Nanobody variants against a Bacillota MqsA family antitoxin

The surface covered by this nanobody lay across helix, strand and loop segments of its target, a type II toxin-antitoxin system MqsA family antitoxin from Bacillota. It took in the beginning of the chain and mixed hydrophobic side chains with polar and acidic ones.

Target sequence: MDCFLCKGKLTESTTTYVADLGNIIVIVKNVPCHKCIQCGEESFSGTVVAQLERIVDQLRSTLTEIAVVNYDNRAA

Starting nanobody sequence: QVQLVESGGGLVQAGGSLRLSCAASGFTLGPYTVAWFRRAPGKEREFVAYISLDGSDTEYTDSVKGRFTISRDHAKNTVSLQMNSLRPEDTAVYYCAKDRGYDYDDENYWGQGTRVTVSA

In silico complex, binder last:
């Protein structure tokens, strides 16, 4: 498993995902990721990306300007 | 199907400017680190610039610092590369690329590329 940018080693971590969509800012806390120990680049698994897309899509239709959710409450 | 599409390339005289765009089709680009690479004829692909997921961290190869600016727009699902003060050595096919995820290979690491030609 190599870092996309620098081929450094990856370590398991969690991160906060932030998407500013203009009409809403979506913040998803405690998202599982791997982080490069050399350059700090974060990467998500395909499963996590799919879940993030579902979470953002569900929240896009709400009548709020900021939504903060925890990944674990939304994961299968 | 996951697809990255580069646009904005063309022929420009030295000292000119171009703005490249990378748009994601069929998926959300936001969960990915995005980078621009370039490949001149007969040379290896080289890193140009990257932008972090939230846009707060950027990095550039030394030869383009001060001339190129990478940016992203989550609402438009795009990443852009503003190229100013272009030089003939910037001539290359420019590719945007996304992180493939650590547990499965995504087959669409690269867009198809957009050609930039800088004439003297």
């Amino acid at each position: 498993m190599d870092c996309f940018l620098c081929k450094g080693k990856l370590t398991e971590s969690t991160t906060t995902y932030v998407a500013d969509l203009g009409n809403i800012i979506v913040i998803v806390k405690n998202v599982p990721c791997h982080k490069c120990i050399q350059c700090g680049e974060e990467s998500f698994s395909g499963t996590v990306v799919a879940q993030l897309e579902r979470i953002v899509d569900q929240l896009r239709s709400t009548l709020t300007e900021i939504a903060v959710v925890n990944y674990d409450n939304r994961a299968a | 199907q996951v697809q990255l599409v580069e646009s904005g390339g063309g022929l420009v005289q030295a000292g000119g400017s171009l703005r490249l765009s990378c748009a994601a089709s069929g998926f959300t680009l936001g969960p990915y680190t995005v980078a621009w690479f370039r490949r001149a004829p007969g040379k290896e692909r080289e890193f140009v610039a990257y932008i972090s997921l939230d846009g707060s961290d950027t990095e550039y190869t030394d030869s383009v610092k001060g001339r190129f600016t990478i940016s992203r727009d989550h609402a438009k699902n795009t990443v852009s590369l503003q190229m100013n003060s272009l030089r003939p050595e910037d001539t290359a096919v420019y590719y945007c690329a996304k992180d493939r995820g650590y547990d499965y290979d995504d087959e669409n690491y690269w867009g198809q590329g957009t050609r930039v030609t800088v004439s003297a």

Every structure here was predicted, and every binding outcome was computed from those structures rather than measured. Residues are numbered sequentially along each chain, with no antibody numbering scheme. Each variant added one mutation to the working design, meaning the best design up to that point, and was compared with it.

The first variant carried Pro31Phe in the binder's CDR1. The starting design could not be placed reliably on the target, so the proline had no assignable contacts. The predicted binding call was a large gain, and the mutation was kept. Phe31 lay against target Tyr17, Val49, Leu52, Glu53 and Val56. Its ring probably filled a mostly hydrophobic hollow between strand and helix that proline was too small to occupy.

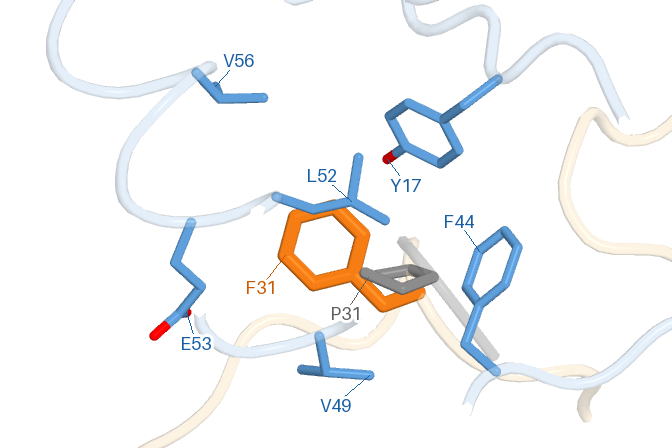
Pro31Phe, with the old side chain in gray, the new one in orange, and target Tyr17, Phe44, Val49, Leu52, Glu53 and Val56 in blue. In every panel, a dashed line is a polar contact in that particular model; the text counts only contacts that most of the models share.

Gly30Tyr changed the adjacent CDR1 residue, whose backbone hydrogen-bonded to target Tyr17. Judged against the working design, this variant's modelled hold was far looser, and glycine stayed. No dependable binding arrangement emerged. The position may have lacked room for a ring, or needed a backbone shape that glycine adopts most easily.

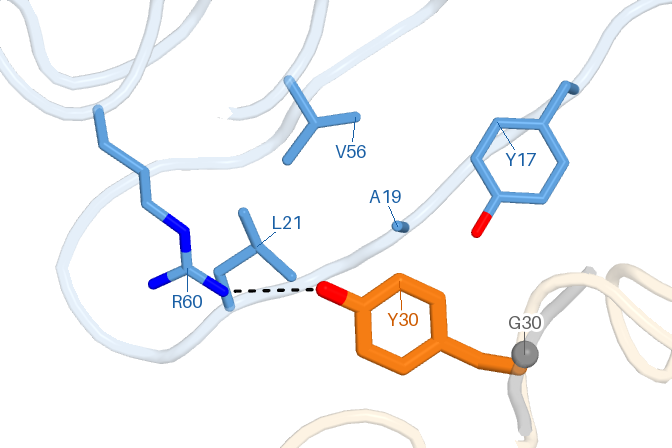
Gly30Tyr, shown with target Tyr17, Ala19, Leu21, Val56 and Arg60.

In CDR3, Asp103Gln replaced a side chain that hydrogen-bonded to the backbone of target Gly46. Given this mutation, binding was expected to diminish, and it was set aside. Glutamine found no consistent partner, and the bond from binder Gly30 to target Tyr17 also disappeared. Gly46 sat at the start of a target helix, where exposed backbone NH groups often favor a short, negatively charged acceptor such as aspartate.

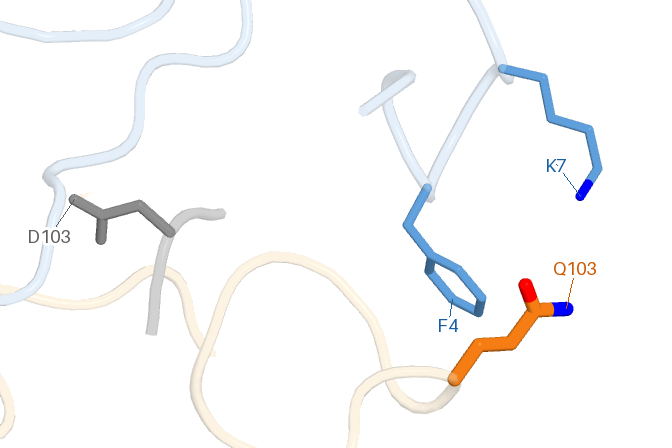
Asp103Gln with target Phe4 and Lys7, the earlier binder overlaid on the new pose.

Asp99Trp altered a CDR3 residue that rested against target Phe4, close to the like charge of target Glu41. In sum, the prediction was a major setback, and Asp99 remained. The complex no longer had a trustworthy pose. Although tryptophan removed the charge, its bulk probably could not be accommodated there.

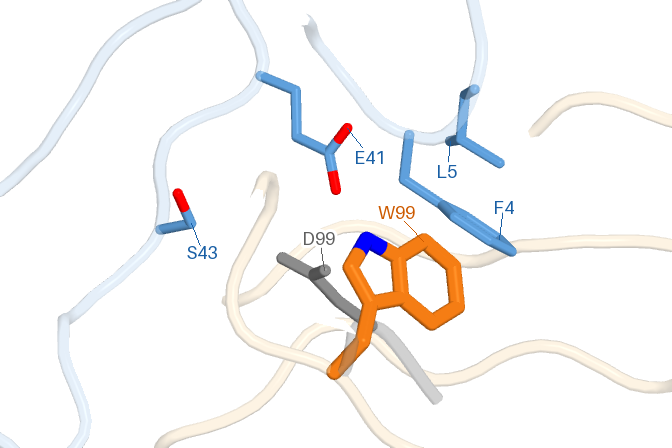
Asp99Trp, shown with target Phe4, Leu5, Glu41 and Ser43.

Asp103Trp returned to the binder aspartate that bonded to the backbone of target Gly46. With this mutation the nanobody was predicted to bind less readily, so the working design stood. Tryptophan leaned on target Ser45 but made no bond to Gly46, and the packing apparently did not repay the lost polar interaction.

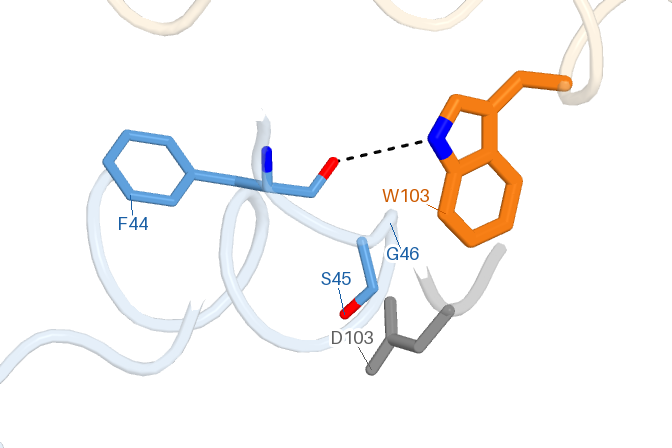
Asp103Trp with target Phe44, Ser45 and Gly46, the earlier binder overlaid on the new pose.

Phe31Leu put an aliphatic side chain in place of the binder ring lying among target Tyr17, Val49, Leu52, Glu53 and Val56. Computed affinity was far lower than for the working design, and Phe31 was retained. As with proline, the binder could not be positioned with confidence. Hydrophobic character alone seemed insufficient, suggesting that the size and flat face of the ring mattered.

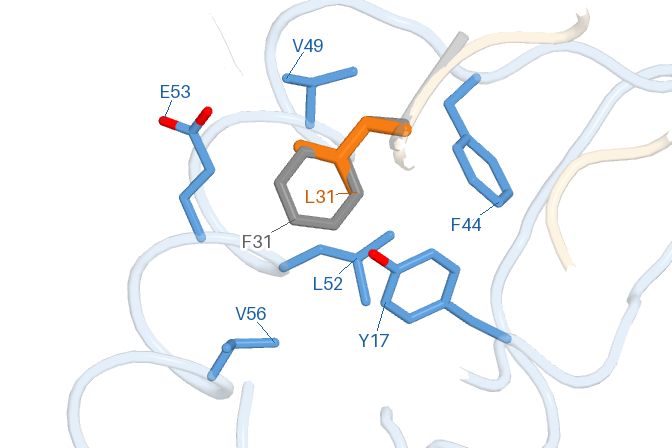
Phe31Leu, shown with target Tyr17, Phe44, Val49, Leu52, Glu53 and Val56.

Asp103Lys reversed the charge of the binder residue bonded to target Gly46. The modelled binding call was a loss, and aspartate stayed. Lysine made no lasting contact with the target. Its amine could not accept a backbone hydrogen bond, and a positive charge was probably ill suited to the start of a helix.

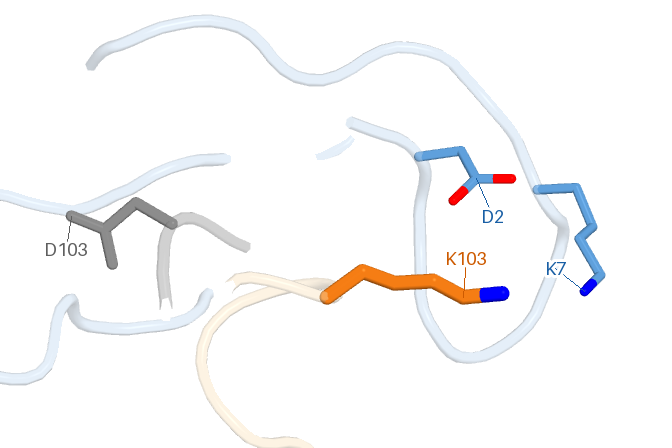
Asp103Lys with target Asp2 and Lys7, the earlier binder overlaid on the new pose.

Gly101Asp added a side chain at a CDR3 position that only grazed target Phe44. Set against the working design, the predicted hold was firmer, and the mutation was carried forward with Phe31. Asp101 packed against target Ser45 and Gly46. Binder Arg100 now met target Met1, binder Asn108 met target Phe4, and the backbones of binder Tyr102 and target Phe44 formed a hydrogen bond. A further acid near the helix start may have helped seat the whole loop.

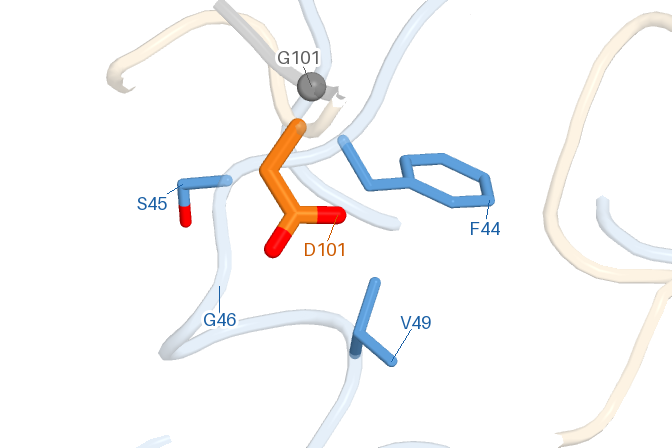
Gly101Asp, shown with target Phe44, Ser45, Gly46 and Val49.

Thr33Asn changed a CDR1 residue that touched target Phe4 and Glu41 and hydrogen-bonded to the latter. Given asparagine, binding was expected to improve, and it joined Phe31 and Asp101 in the working design. Asn33 kept the Phe4 contact but bonded to the backbone of target Glu42 instead. Binder Thr28 gained a backbone hydrogen bond to target Glu53, while binder Tyr32 and Tyr50 reached target Val49 and Phe4, respectively. Binder Leu53 and Asp54 lost their respective packing on target Glu42 and Val18, and binder Asp99 was no longer close to target Glu41. The new bond may have settled the interface into a better fit with less repulsion.

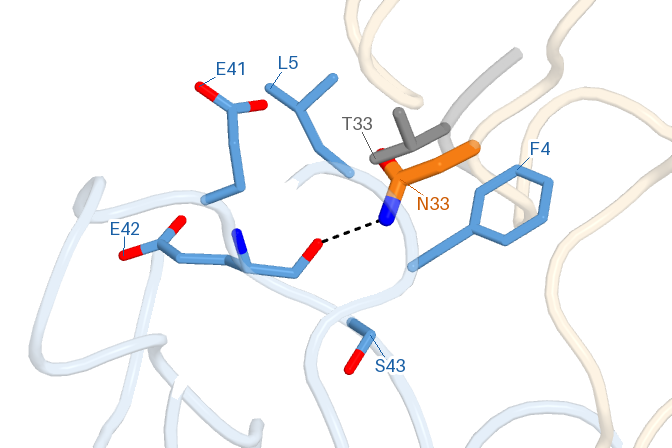
Thr33Asn, shown with target Phe4, Leu5, Glu41, Glu42 and Ser43.

Asp99Gly removed the CDR3 side chain that still rested on target Phe4. The computed result amounted to a large setback, and the mutation was dropped. Glycine scarcely reached Phe4, and binder Leu53 lost contact with target Tyr17. A gap at the interface, a more flexible loop, or both could have been responsible.

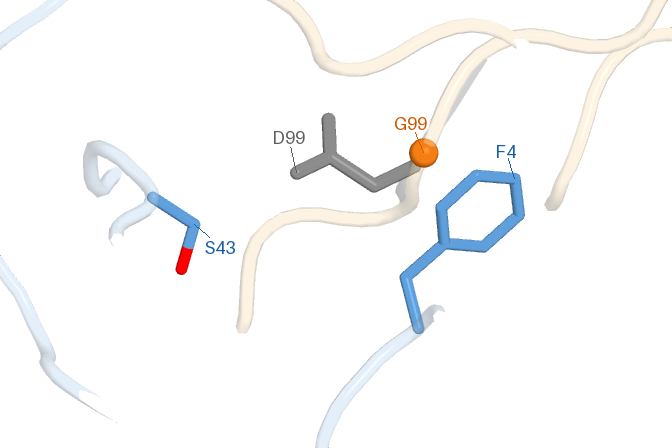
Asp99Gly, shown with target Phe4 and Ser43.

In CDR2, Asp54Pro replaced a residue that only brushed target Val18. This variant was predicted to bind far less readily and was not kept. Proline made glancing contact with target Thr15, Thr16 and Glu42. Binder Gly30 lost its bond to target Tyr17, and binder Asp57 and Glu59 came away from target Glu41 and Leu5, respectively. Such scattered losses suggested that proline's rigid backbone distorted the loop and shifted the binder.

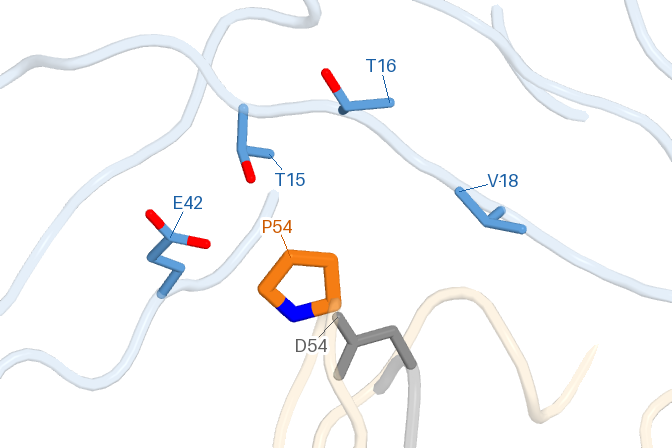
Asp54Pro, shown with target Thr15, Thr16, Val18 and Glu42.

Tyr102Met exchanged a CDR3 tyrosine that lay against target Met1 and Ser45 and hydrogen-bonded to target Ser43. Predicted affinity was similar to that of the working design, which kept its tyrosine. Methionine had no stable contact with the target. The contacts did not explain why so little changed, though the tyrosine may have contributed less than it appeared to.

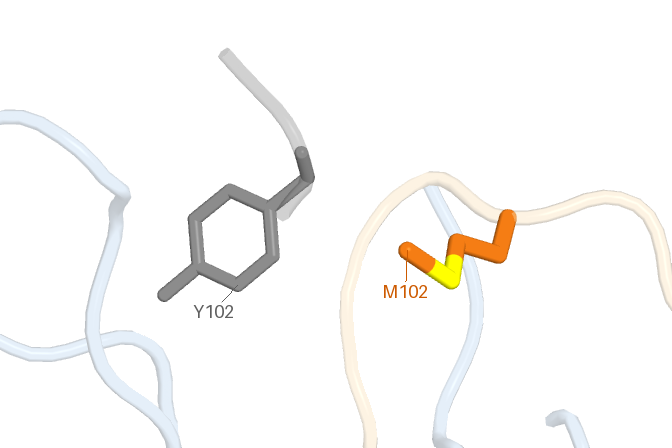
Tyr102Met with the earlier binder overlaid on the new pose and no target residue near enough to draw.

Tyr50Thr shortened a CDR2 side chain that touched target Phe4, Leu5 and Glu41 and hydrogen-bonded to that glutamate. The computed binding call was a loss, so Tyr50 stayed. Threonine retained only the Leu5 contact. Although it also carried a hydroxyl, it was probably too short to span the hydrophobic loop residues and the acid.

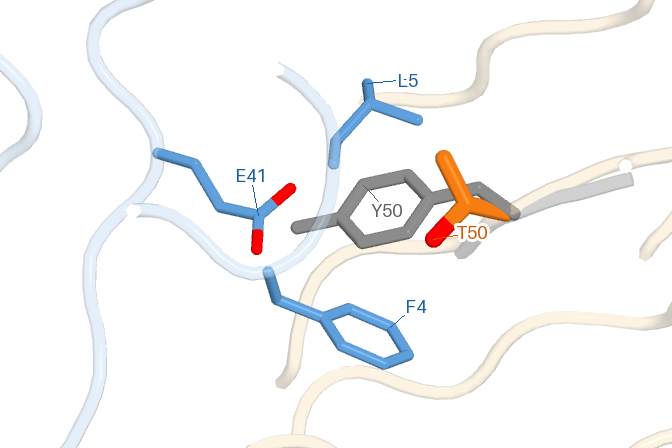
Tyr50Thr, shown with target Phe4, Leu5 and Glu41.

Asp99Leu swapped the binder aspartate against target Phe4 for a nonpolar residue of similar shape. Compared with the working design, the modelled hold was neither firmer nor looser, and Asp99 was retained. Leucine preserved the packing, binder Phe37 and Phe47 also reached target Phe4, and binder Asp101 hydrogen-bonded to target His34, all without a net benefit. Alongside the glycine and tryptophan variants, this suggested that size mattered more than charge at position 99.

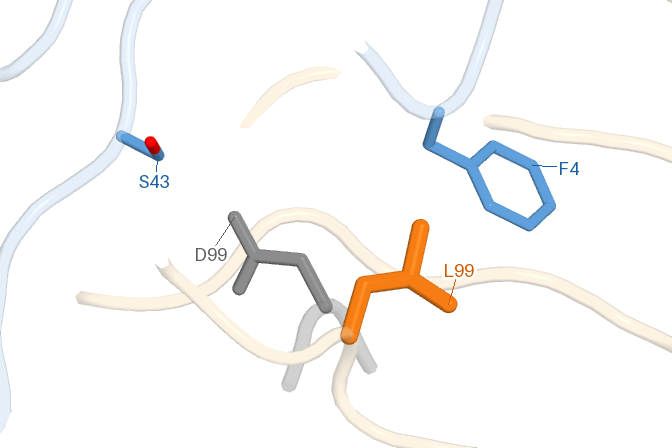
Asp99Leu, shown with target Phe4 and Ser43.

Phe31Trp enlarged the CDR1 ring that contacted target Tyr17, Val49, Leu52, Glu53 and Val56. With tryptophan, the expectation was diminished binding, and phenylalanine stayed. Trp31 kept those partners and added target Phe44, while binder His74 hydrogen-bonded to target Tyr17. The added contacts did not account for the decline; perhaps the larger ring fitted the hollow less comfortably.

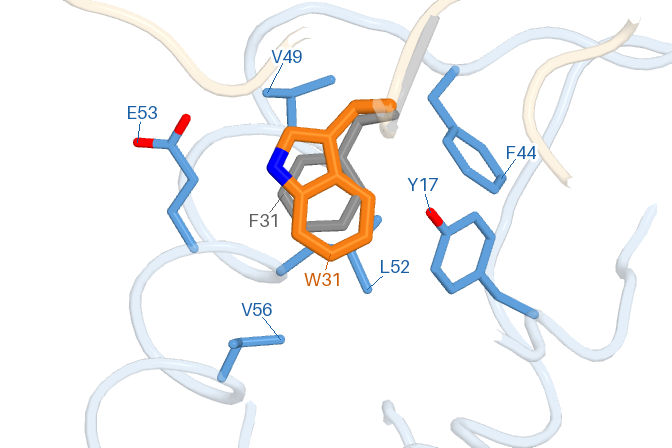
Phe31Trp, shown with target Tyr17, Phe44, Val49, Leu52, Glu53 and Val56.

Asn33Asp put an acid in place of the binder amide that touched target Phe4 and bonded to the backbone of target Glu42. Overall, the prediction was a severe setback, and Asn33 remained. Aspartate lost both interactions and sat near the negative charge of target Glu41. Binder Gly30 lost its bond to target Tyr17, although binder Asp101 gained packing on target Gly46 and binder Tyr102 a backbone bond with target Phe44. Repulsion and the removal of a hydrogen-bond donor were the likely causes.

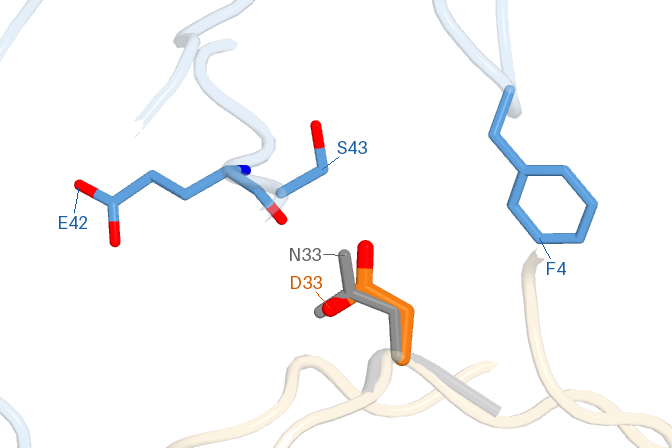
Asn33Asp, shown with target Phe4, Glu42 and Ser43.

Tyr32Val replaced a CDR1 ring that leaned on target Val49. The resulting nanobody was modelled as binding less readily, and the working design was unchanged. Valine had no persistent target contact, though binder Asp103 gained a hydrogen bond to target Ser45. The shorter side chain probably could not reach the helix.

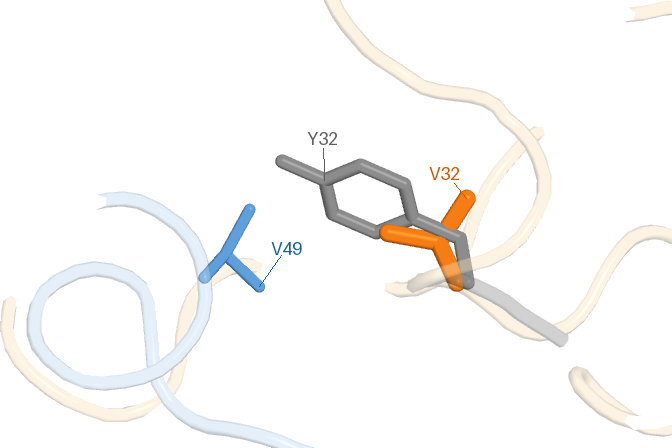
Tyr32Val, shown with target Val49.

Tyr50Arg introduced a positive charge where the binder's tyrosine covered target Phe4, Leu5 and Glu41 and bonded to the glutamate. Expected affinity was lower than for the working design, and tyrosine was kept. Arginine lay along target Leu5 and bonded to its backbone but formed no salt bridge with Glu41, which also lost its contact with binder Asp57. As with threonine, giving up the ring's reach to Phe4 and Glu41 was the likely cost.

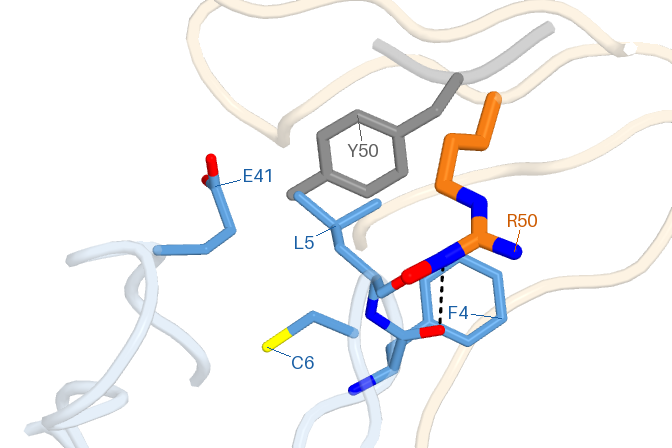
Tyr50Arg, shown with target Phe4, Leu5, Cys6 and Glu41.

Glu59Arg reversed the charge of a CDR2 residue resting on target Leu5. The predicted binding call was a loss, and Glu59 stayed. Arginine kept the Leu5 contact and formed a salt bridge with target Glu41, so the contacts left this outcome unexplained. An ion pair does not always repay the cost of ordering and desolvating its side chains.

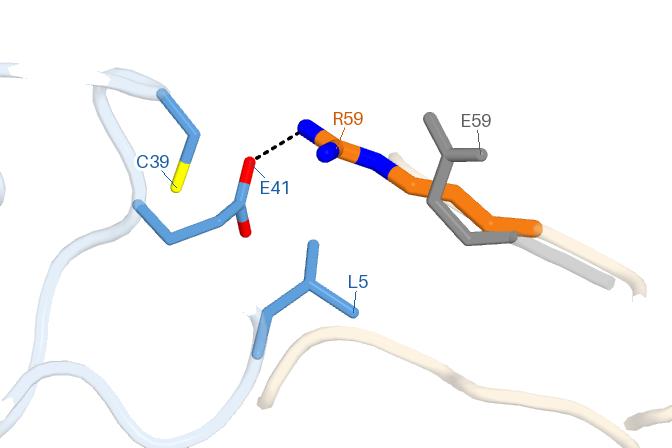
Glu59Arg, shown with target Leu5, Cys39 and Glu41.

The best design overall combined Pro31Phe, Thr33Asn and Gly101Asp. Its predicted binding was far better than that of the start, and its interface was modelled with moderate confidence.

Final nanobody sequence: QVQLVESGGGLVQAGGSLRLSCAASGFTLGFYNVAWFRRAPGKEREFVAYISLDGSDTEYTDSVKGRFTISRDHAKNTVSLQMNSLRPEDTAVYYCAKDRDYDYDDENYWGQGTRVTVSA

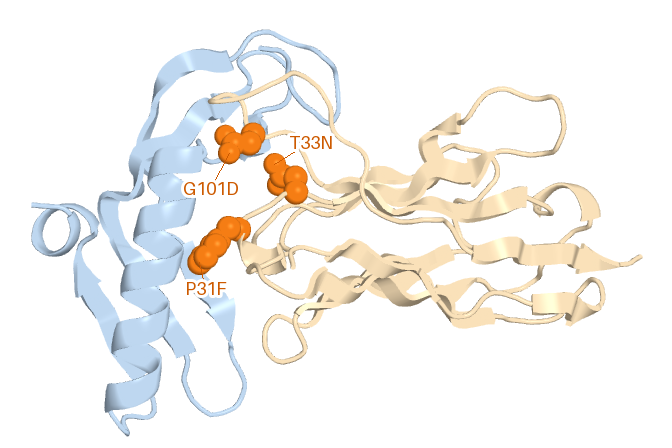
The final complex, with the target in pale blue, the binder in pale orange, and the side chains from Pro31Phe, Thr33Asn and Gly101Asp as orange spheres.

The predictions favored a binder that engaged three parts of this target. The hollow between target Tyr17 and the helix bearing Val49, Leu52 and Val56 was best served by phenylalanine at binder position 31, with tryptophan worse and leucine or proline far worse. Glycine at 30 and tyrosine at 32 were preferred on either side. Around target Phe4, Leu5, Glu41 and Glu42, the favored binder residues were a neutral hydrogen-bond donor, asparagine, at 33, tyrosine at 50, and a medium-sized side chain, aspartate or leucine, at 99. The helix start at target Gly46 and Thr47 favored short acids: binder Asp101 and Asp103 both bonded to its backbone in the final design. Between them, position 102 tolerated methionine.

The predictions argued against bulky rings at binder positions 30 and 99, glycine at 99, proline at 54, an acid at 33, and giving up the aspartate at 103. Arginine at 50 or 59 was also disfavored despite the nearby target Glu41. On this surface, well-fitted side chains and hydrogen bonds to the target's backbone appeared to count for more than simply adding contacts.